# Reshaping a nanobody against EngB

A valine offers a hydrophobic foothold among the largely polar side chains of one helix in the target, the probable GTP-binding protein EngB from Tepidimonas. The binder is a nanobody whose loops, CDR1 to CDR3, gather around it.

Target sequence: MDHTPPSPAQAHAWLHTARFLTEAPQLRDLPVLSVPEIAFVGRSNAGKSTCINTLAQQRQLAFASKMPGRTQSIVLFAVGKQGTTDAVLADLPGYGYAAVPQAAKRRWQQVMANYLVSRPNLRAVVLLADARLGLTELDEALLDVIRPRVEQEMPFLVLLTKADKLSRQEQAKALSVARLQTRGGDAMLFSALKRIGVDEVAQRLWQWGRPAP

Starting nanobody: QVQLVESGGGLVQAGDSLRVSCAGSGFTFSRYVMGWFRQAPGKEREFVASIIITVFPFYADSVRGRFTISRDNAESMMYLQMNSLKPEDTAVYYCAAKKYGGGDVFEEENYAYWGQGTQVTVSS

The two are predicted to dock like this:
């Protein structure tokens, strides 16, 4: 039995098959799926769309909406060659967008909490946080929501984005702080621009996208 | 043994308030979604409210604005404050606990543990 992890090229080729599957405003409107699902979450300006597009090697697969009043949706992308679906990437709308009315913020927070807590096939969560800012209060509130699942062995990864804007010493400090804020959780530096961590994250997504043993 | 025990039910007049409570034991209370369901005579059990951690409540349309769900994880307690009670709120109220990853908070089949229920009767 081969236990060798995929090469970065194999992981990226697999992620390159990513394509739009569906979108829905809430959990009950998503299809029932049994394949692994990997959720991407983070503040609106943390670079989530750029991260997804870089990993999938597609310029326009994911995009951020800047328009106030637009309905927030959970977007699913299927990953698998030749039309198969090996795994799903879930792109949750960014949070912390200041121009959104308070009632819409509360509704979205409820929708996100229900998804993250309840989605049966959710395999892993990737939290994107700007490396210069680290985890904010909203990011830590998200951690509180998912903590019981993480304690029950759901993989959780913090990507410290835009790491190219930090010195090496600042990068080491950002990682150390992130681990304290997640109480020993997994964290990695990431930069789409300088391709820091891109291959390692792609390999991690491939591993999480395999059928459960 | 997981146990959920409701208390605080009773007979009240329309327009009154009542608070029902649920004590949990035998599990790590903070690691569960907690919810309230109710069953009126001759009717199917229906969702009333649920809460994820201490800050994300969910309500059936029929009770939104009148009922408030809350929980105290340190004491392993959940509460339902019921204001402006109506005769149609008459039911047995059940406490329930749902595992994470177990499906939508609104569906009773997703809840793993159940209490025996407490009767709430609202007279005209």
């Amino acid at each position: 039995m081969d236990h060798t992890p995929p090469s970065p090229a194999q992981a990226h080729a697999w992620l390159h098959t990513a394509r739009f599957l569906t979108e829905a405003p809430q959990l009950r409107d998503l299809p029932v799926l049994s394949v692994p699902e990997i959720a991407f979450v983070g503040r609106s300006n943390a670079g989530k769309s750029t991260c997804i597009n870089t990993l999938a090697q597609q310029r326009q697969l994911a995009f951020a909406s800047k328009m106030p009043g637009r309905t927030q949706s959970i977007v699913l992308f299927a990953v698998g060659k030749q039309g198969t679906t090996d795994a799903v990437l879930a792109d949750l709308p960014g949070y912390g967008y200041a121009a959104v009315p308070q009632a819409a913020k509360r509704r979205w927070q409820q929708v996100m909490a229900n998804y993250l807590v309840s989605r049966p096939n959710l395999r892993a969560v990737v939290l994107l946080a700007d490396a210069r800012l680290g985890l904010t209060e909203l990011d830590e509130a998200l951690l509180d929501v998912i903590r019981p699942r993480v304690e029950q062995e759901m993989p959780f990864l913090v990507l410290l984005t835009k790491a190219d804007k930090l010195s090496r010493q600042e990068q080491a400090k950002a990682l150390s702080v992130a681990r304290l804020q997640t109480r020993g959780g997994d964290a990695m530096l990431f930069s789409a621009l300088k391709r820091i961590g891109v291959d390692e994250v792609a390999q991690r997504l491939w591993q999480w996208g395999r059928p459960a043993p | 043994q997981v146990q959920l025990v409701e208390s605080g039910g009773g007979l009240v007049q329309a327009g009154d308030s009542l608070r029902v409570s649920c004590a949990g034991s035998g599990f790590t209370f903070s690691r569960y979604v907690m919810g309230w369901f109710r069953q009126a005579p001759g009717k199917e059990r229906e969702f009333v409210a649920s809460i994820i951690i201490t800050v994300f409540p969910f309500y059936a349309d029929s009770v939104r604005g009148r009922f408030t769900i809350s929980r105290d994880n340190a004491e392993s307690m959940m509460y339902l404050q019921m204001n402006s009670l109506k005769p149609e709120d008459t039911a047995v109220y059940y406490c329930a606990a749902k595992k994470y990853g177990g499906g939508d908070v609104f569906e009773e089949e997703n809840y793993a543990y159940w209490g025996q229920g407490t009767q709430v009767t609202v007279s005209s």

Numbering runs sequentially along each chain and follows no antibody scheme. The valine is target Val117, with CDR2 lying along its helix and CDR3 hydrogen bonding to its backbone. Every structure and outcome here is a computed prediction, untested by experiment.

## P57K/D104F

Binder Pro57 makes a backbone hydrogen bond to target Gln110, and binder Asp104 rests against target Leu27. What happens with lysine and phenylalanine in their places?

Result: The candidate is far less likely to bind than the start, by the model, and is dropped. It has no reliable placement on the target, so contacts cannot show which swap is responsible.

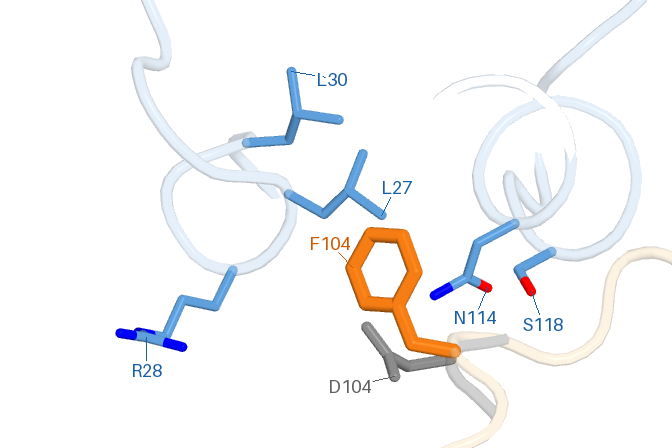
D104F is shown with the old side chain in gray, the new in orange, and target Leu27, Arg28 and Asn114 among the blue residues. Each close-up shows one of several predicted models, with close polar atoms joined by dashes; the discussion ignores those that don't recur across predictions.

## V33I/D104Q

Binder Val33 grazes target Val117. What if it grows to isoleucine while binder Asp104, against target Leu27, becomes glutamine?

Result: By the model, binding is much less likely, and the start stays. Ile33 packs against target Val117, and Gln104 meets target Leu27 and Arg28 and hydrogen bonds to Asn114. However, binder Lys98 loses its bond to target Ser118, and binder Phe106 leaves target Arg28. Removing a negative charge near that arginine may cost more than the new contacts repay.

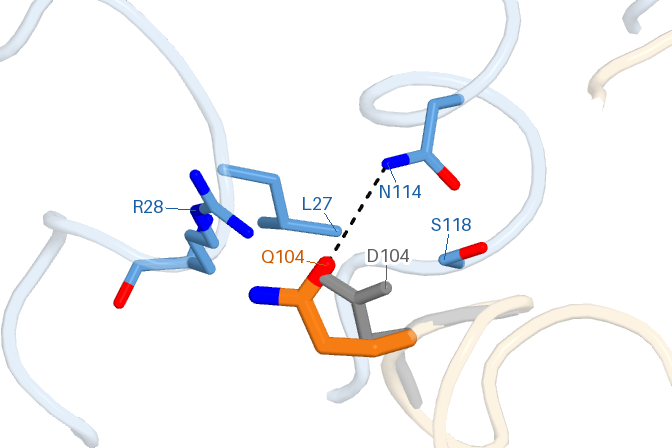
D104Q appears beside target Leu27, Arg28, Asn114 and Ser118.

## F56M/P57G

Binder Phe56 covers target Gln109, Gln110, Ala113 and Val145, while the backbone of Pro57 bonds to target Gln110. How do methionine and glycine compare?

Result: This candidate is about as likely to bind, by the model, and is not adopted. Met56 keeps the same partners except target Val145, and Gly57 keeps the backbone bond. A flexible hydrophobic chain seems able to replace much of the ring's packing.

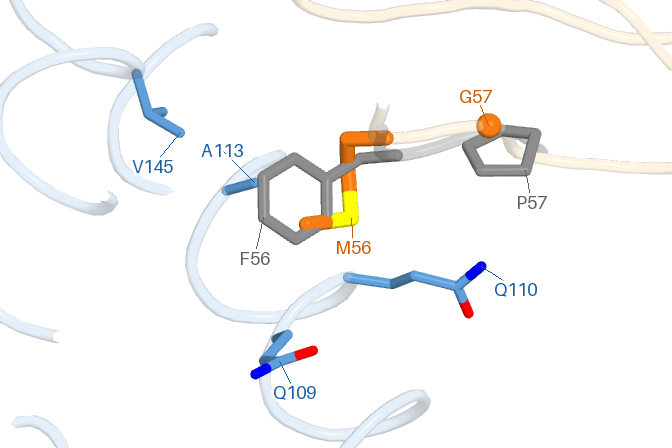
F56M/P57G is drawn with target Gln109, Gln110, Ala113 and Val145.

## V33I/E107F

Binder Val33 only brushes target Val117, as binder Glu107 does target Arg28. What do isoleucine and phenylalanine bring?

Result: The model makes this candidate more likely to bind, and it becomes the best design so far. Ile33 settles against target Val117, and Phe107 takes over from Phe106 on target Arg28. Isoleucine's extra carbon plausibly fills a gap, and an aromatic ring can lie along arginine, but either swap could account for the gain.

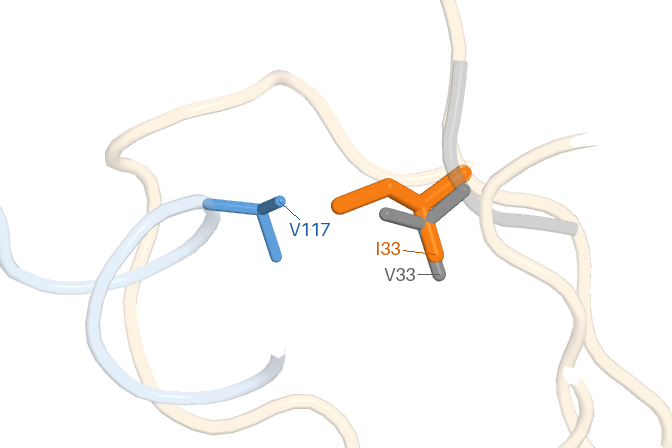
V33I is shown next to target Val117.

## I33V/P57K/D104N

Binder Ile33 presses on target Val117, Pro57 bonds through its backbone to target Gln110, and Asp104 touches target Leu27 and now hydrogen bonds to target Asn114. What follows from valine, lysine and asparagine?

Result: Binding becomes far less likely, by the model, and the swaps are discarded. Lys57 and Asn104 preserve the old contacts, but Val33 scarcely reaches target Val117 and binder Phe56 leaves target Gln110. Looser packing and the lost negative charge are both possible causes.

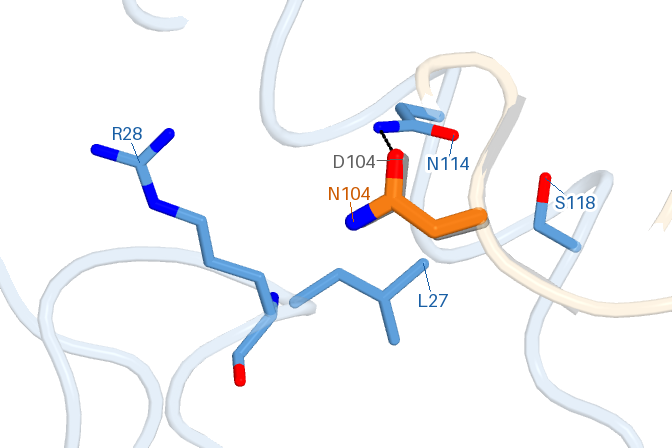
D104N is drawn among target Leu27, Arg28, Asn114 and Ser118.

## F106N/F107A

Binder Phe106 skims target Asn114, and Phe107 lies on target Arg28. What if these rings give way to asparagine and alanine?

Result: The candidate is much less likely to bind, by the model, so both rings stay. Asn106 only grazes target Arg28, and Ala107 makes no lasting contact. Binder Asp104 and Val105 also lose their hydrogen bonds to target Asn114, suggesting that one or both rings help position this part of CDR3.

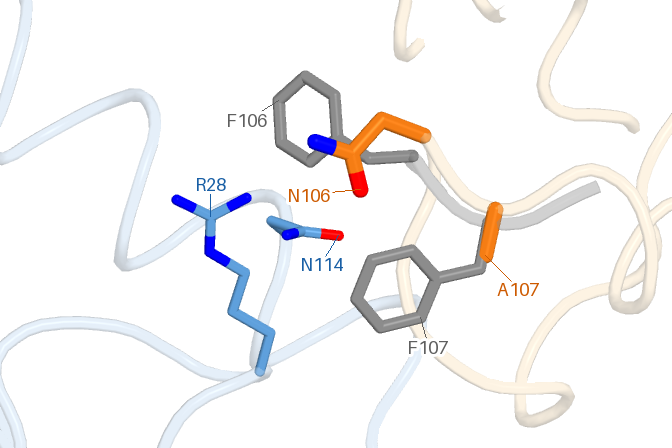
F106N/F107A appears with target Arg28 and Asn114.

## F58R/Y100N/G101H

Binder Phe58 leans on target Gln110 and Asn114, Tyr100 sits against target Val117, Pro148 and Arg149, and Gly101 bonds backbone to backbone with target Val117. How do arginine, asparagine and histidine fare?

Result: By the model, this candidate is far less likely to bind, and it is set aside. No dependable pose emerges. Losing two aromatic surfaces while enlarging a glycine could spoil the fit, though the effects cannot be separated.

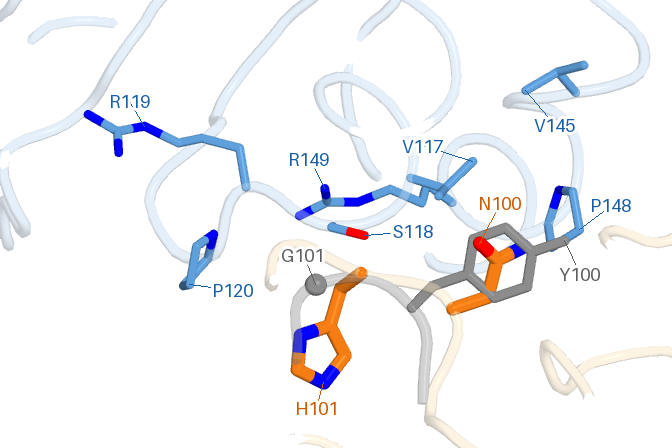
Y100N/G101H is laid onto the earlier design's pose, near target Val117, Ser118, Pro148 and Arg149.

## R31K/A112E

Binder Arg31 lightly touches target Pro148 and Gln152, while binder Ala112 has no stable partner on the target. Do lysine and glutamate change anything?

Result: Binding is about equally likely, by the model, and the best design so far stands. Lys31 brushes target Gln152 and Glu112 stays clear, consistent with both positions being peripheral.

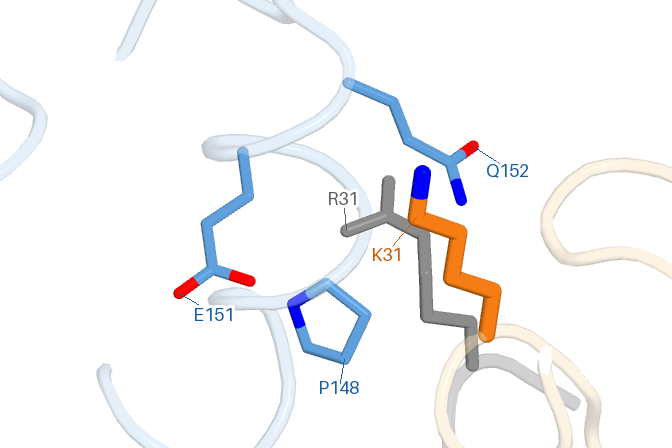
R31K is shown near target Pro148, Glu151 and Gln152.

## Y100R/G103W

Binder Tyr100 nestles against target Val117, Pro148 and Arg149, and the backbone of Gly103 hydrogen bonds to target Ser118. What comes of arginine and tryptophan here?

Result: The model finds the candidate much less likely to bind, and it is dropped. Its placement is too uncertain to read contacts from. Arginine would bring a like charge toward target Arg149, and tryptophan may crowd a close backbone approach.

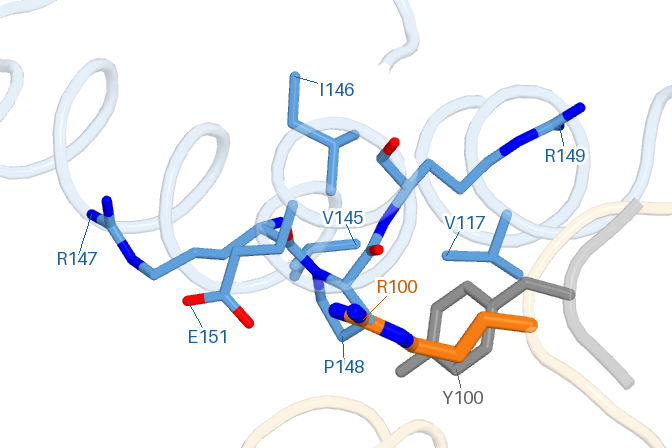
Y100R is overlaid on the earlier design's pose, with target Val117, Val145, Pro148 and Arg149.

## R31S/G101Y

Binder Arg31 skims target Pro148 and Gln152, and Gly101 pairs with the backbone of target Val117. What if they become serine and tyrosine?

Result: This pair leaves the nanobody far less likely to bind, by the model, and is not kept. Tyr101 retains the backbone bond and adds packing on target Arg149, while Ser31 grazes target Pro148. These contacts do not explain the drop, though the loop may need glycine's backbone freedom.

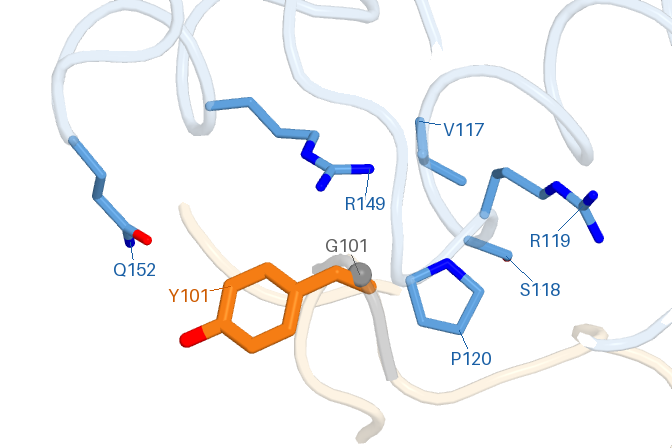
G101Y appears beside target Val117, Ser118, Arg149 and Gln152.

## I33V/D104N

Binder Ile33 rests on target Val117, and Asp104 contacts target Leu27 and bonds to target Asn114. How do valine and asparagine do with binder Pro57 left in place?

Result: Binding is again far less likely, by the model, and neither swap stays. Val33 hardly reaches target Val117. Asn104 still touches target Leu27, but both it and binder Val105 lose their bonds to target Asn114. A large drop therefore occurs without P57K, although each remaining swap's share is unknown.

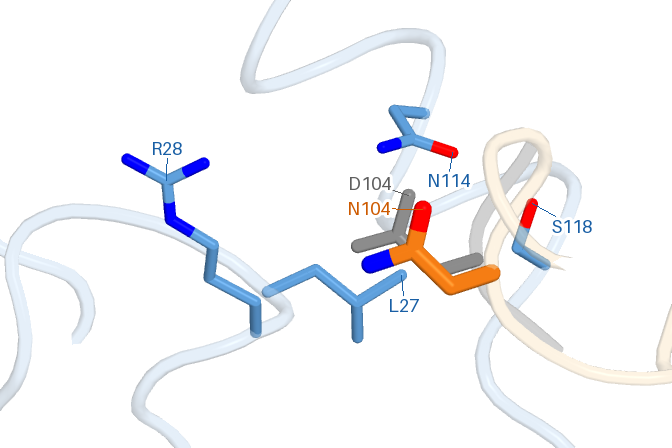
D104N is shown with target Leu27, Arg28, Asn114 and Ser118.

## G103A/D104R/F106T

Binder Gly103 bonds to target Ser118, Asp104 engages target Leu27 and Asn114, and Phe106 brushes that same asparagine. What do alanine, arginine and threonine do to this stretch?

Result: By the model, the candidate is much less likely to bind, and it is discarded. It finds no convincing position on the target. Even a methyl group may be too much at binder position 103, and Arg104 may be repelled by target Arg28.

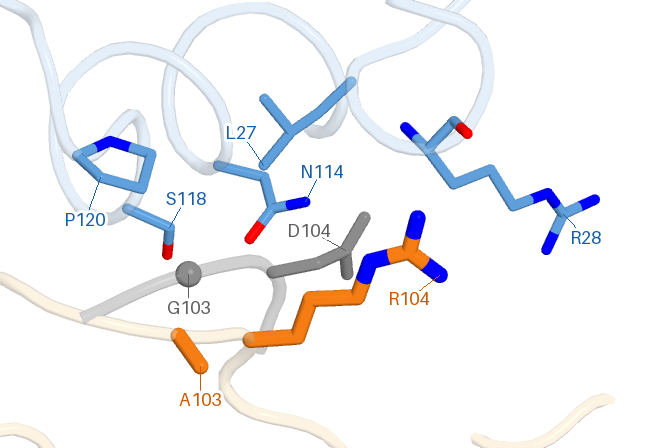
G103A/D104R is drawn near target Leu27, Arg28, Asn114, Ser118 and Pro120.

## V55G/G102A/A112E

Binder Val55 and Ala112 make no lasting target contact, and Gly102 just reaches target Ser118. What is the effect of glycine at 55, alanine at 102 and glutamate at 112?

Result: The candidate is more likely to bind, by the model, and becomes the best design so far. The swapped residues gain no contacts, but CDR2 finds new ones. Binder Ile52 trades target Ala113 for Val145, Ile53 meets target Pro148, and Thr54 bonds to the backbone of target Asp144, while Pro57 releases target Gln110. Gly55 may let the loop settle differently, though no candidate isolates it.

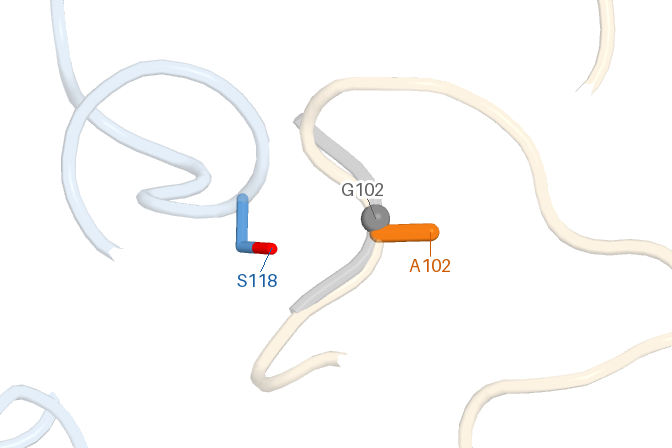
G102A is shown beside target Ser118.

## F58T/G103M/V105S

Binder Phe58 spans target Gln110, Ala113 and Asn114, while the backbones of Gly103 and Val105 bond to target Ser118 and Asn114, respectively. How do threonine, methionine and serine compare?

Result: They make binding far less likely, by the model, and are dropped. With no trustworthy pose, the cause is uncertain, but every candidate that replaces binder Gly103 has ended this way. Losing the Phe58 ring could also contribute.

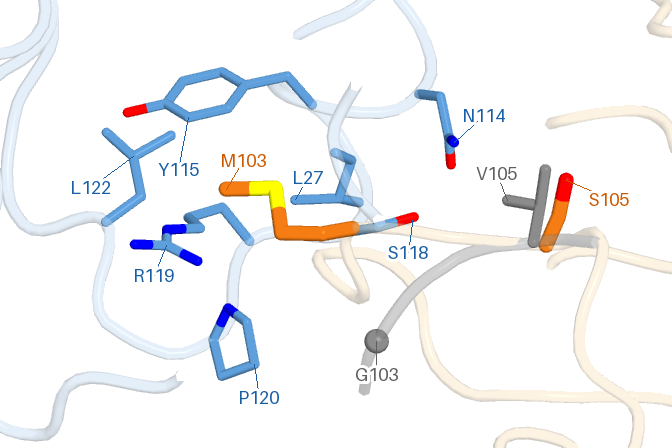
G103M/V105S is laid onto the earlier design's pose, near target Leu27, Asn114, Ser118 and Pro120.

## R31K/I53S/P57K

Binder Arg31 grazes target Gln152, Ile53 lies against target Pro148, and Pro57 now has no steady partner. What happens with lysine, serine and lysine?

Result: By the model, binding is more likely, making this the best design so far. Lys31, Ser53 and Lys57 only brush target Gln152, Pro148 and Gln110, respectively, so contacts do not explain the gain. Removing a proline and a branched side chain might ease the shape of CDR2.

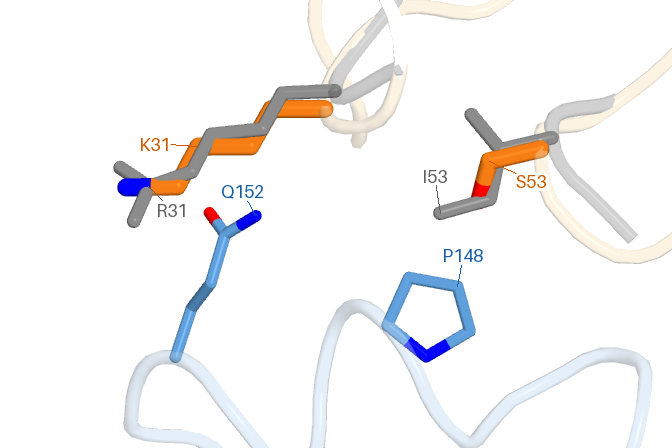
R31K/I53S appears with target Pro148 and Gln152.

## F107E/E112A

Binder Phe107 rests on target Arg28, and Glu112 has no persistent target contact. What if both return to their starting residues?

Result: The candidate is about as likely to bind, by the model, and is not carried forward. Glu107 skims target Arg28, Ala112 stays clear, and binder Val105 gains packing on target Asn114. Phe107 seems dispensable here, hinting that Ile33 matters more in V33I/E107F.

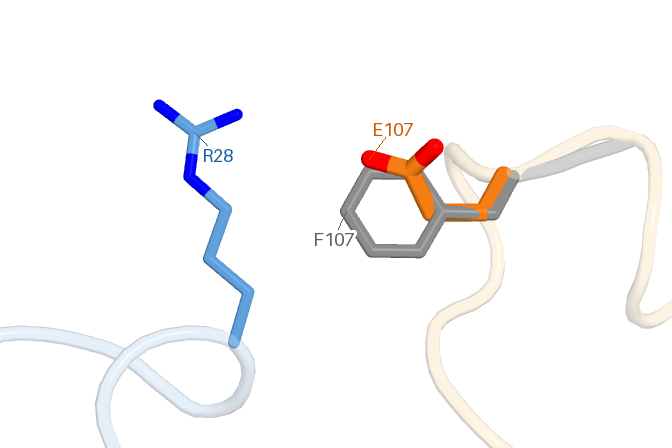
F107E is drawn next to target Arg28.

## R31K/V33I/I53S/V55G/P57K/G102A/E107F/A112E

The overall best design carries these swaps and is far more likely to bind than the start, by the model, with a confidently predicted interface.

Final nanobody: QVQLVESGGGLVQAGDSLRVSCAGSGFTFSKYIMGWFRQAPGKEREFVASIISTGFKFYADSVRGRFTISRDNAESMMYLQMNSLKPEDTAVYYCAAKKYGAGDVFFEENYEYWGQGTQVTVSS

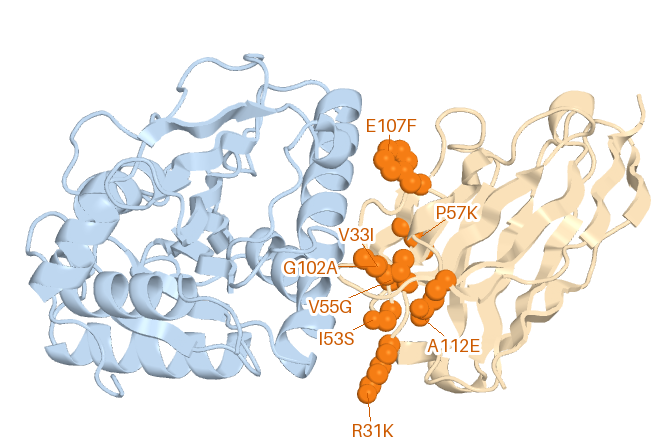
The final complex shows the target in pale blue and the binder in pale orange, with side chains that differ from the start as orange spheres.

## What does this target want from a binder?

The predictions favor hydrophobic cover around target Val117, supplied by binder Ile33, Ile52 and Tyr100, with the tyrosine also reaching target Pro148 and Arg149. Along the target helix from Gln109 to Asn114, they favor large nonpolar side chains such as binder Phe56 and Phe58, with methionine apparently tolerated at 56. Small residues at binder positions 53 and 55 accompany a hydrogen bond from Thr54 to the backbone of target Asp144.

In CDR3, the favored pattern is glycine at 101 and 103 for backbone pairing with target Val117 and Ser118, aspartate at 104 beside target Leu27 and Asn114, and a ring at 106. Binder positions 31, 57, 107 and 112 appear more accommodating.

The predictions argue against enlarging either of those glycines, replacing Asp104 with a neutral or positive residue, shortening Ile33, or removing the rings at 58, 100 and 106. Each of these changes comes alongside other swaps, so its individual cost remains an inference.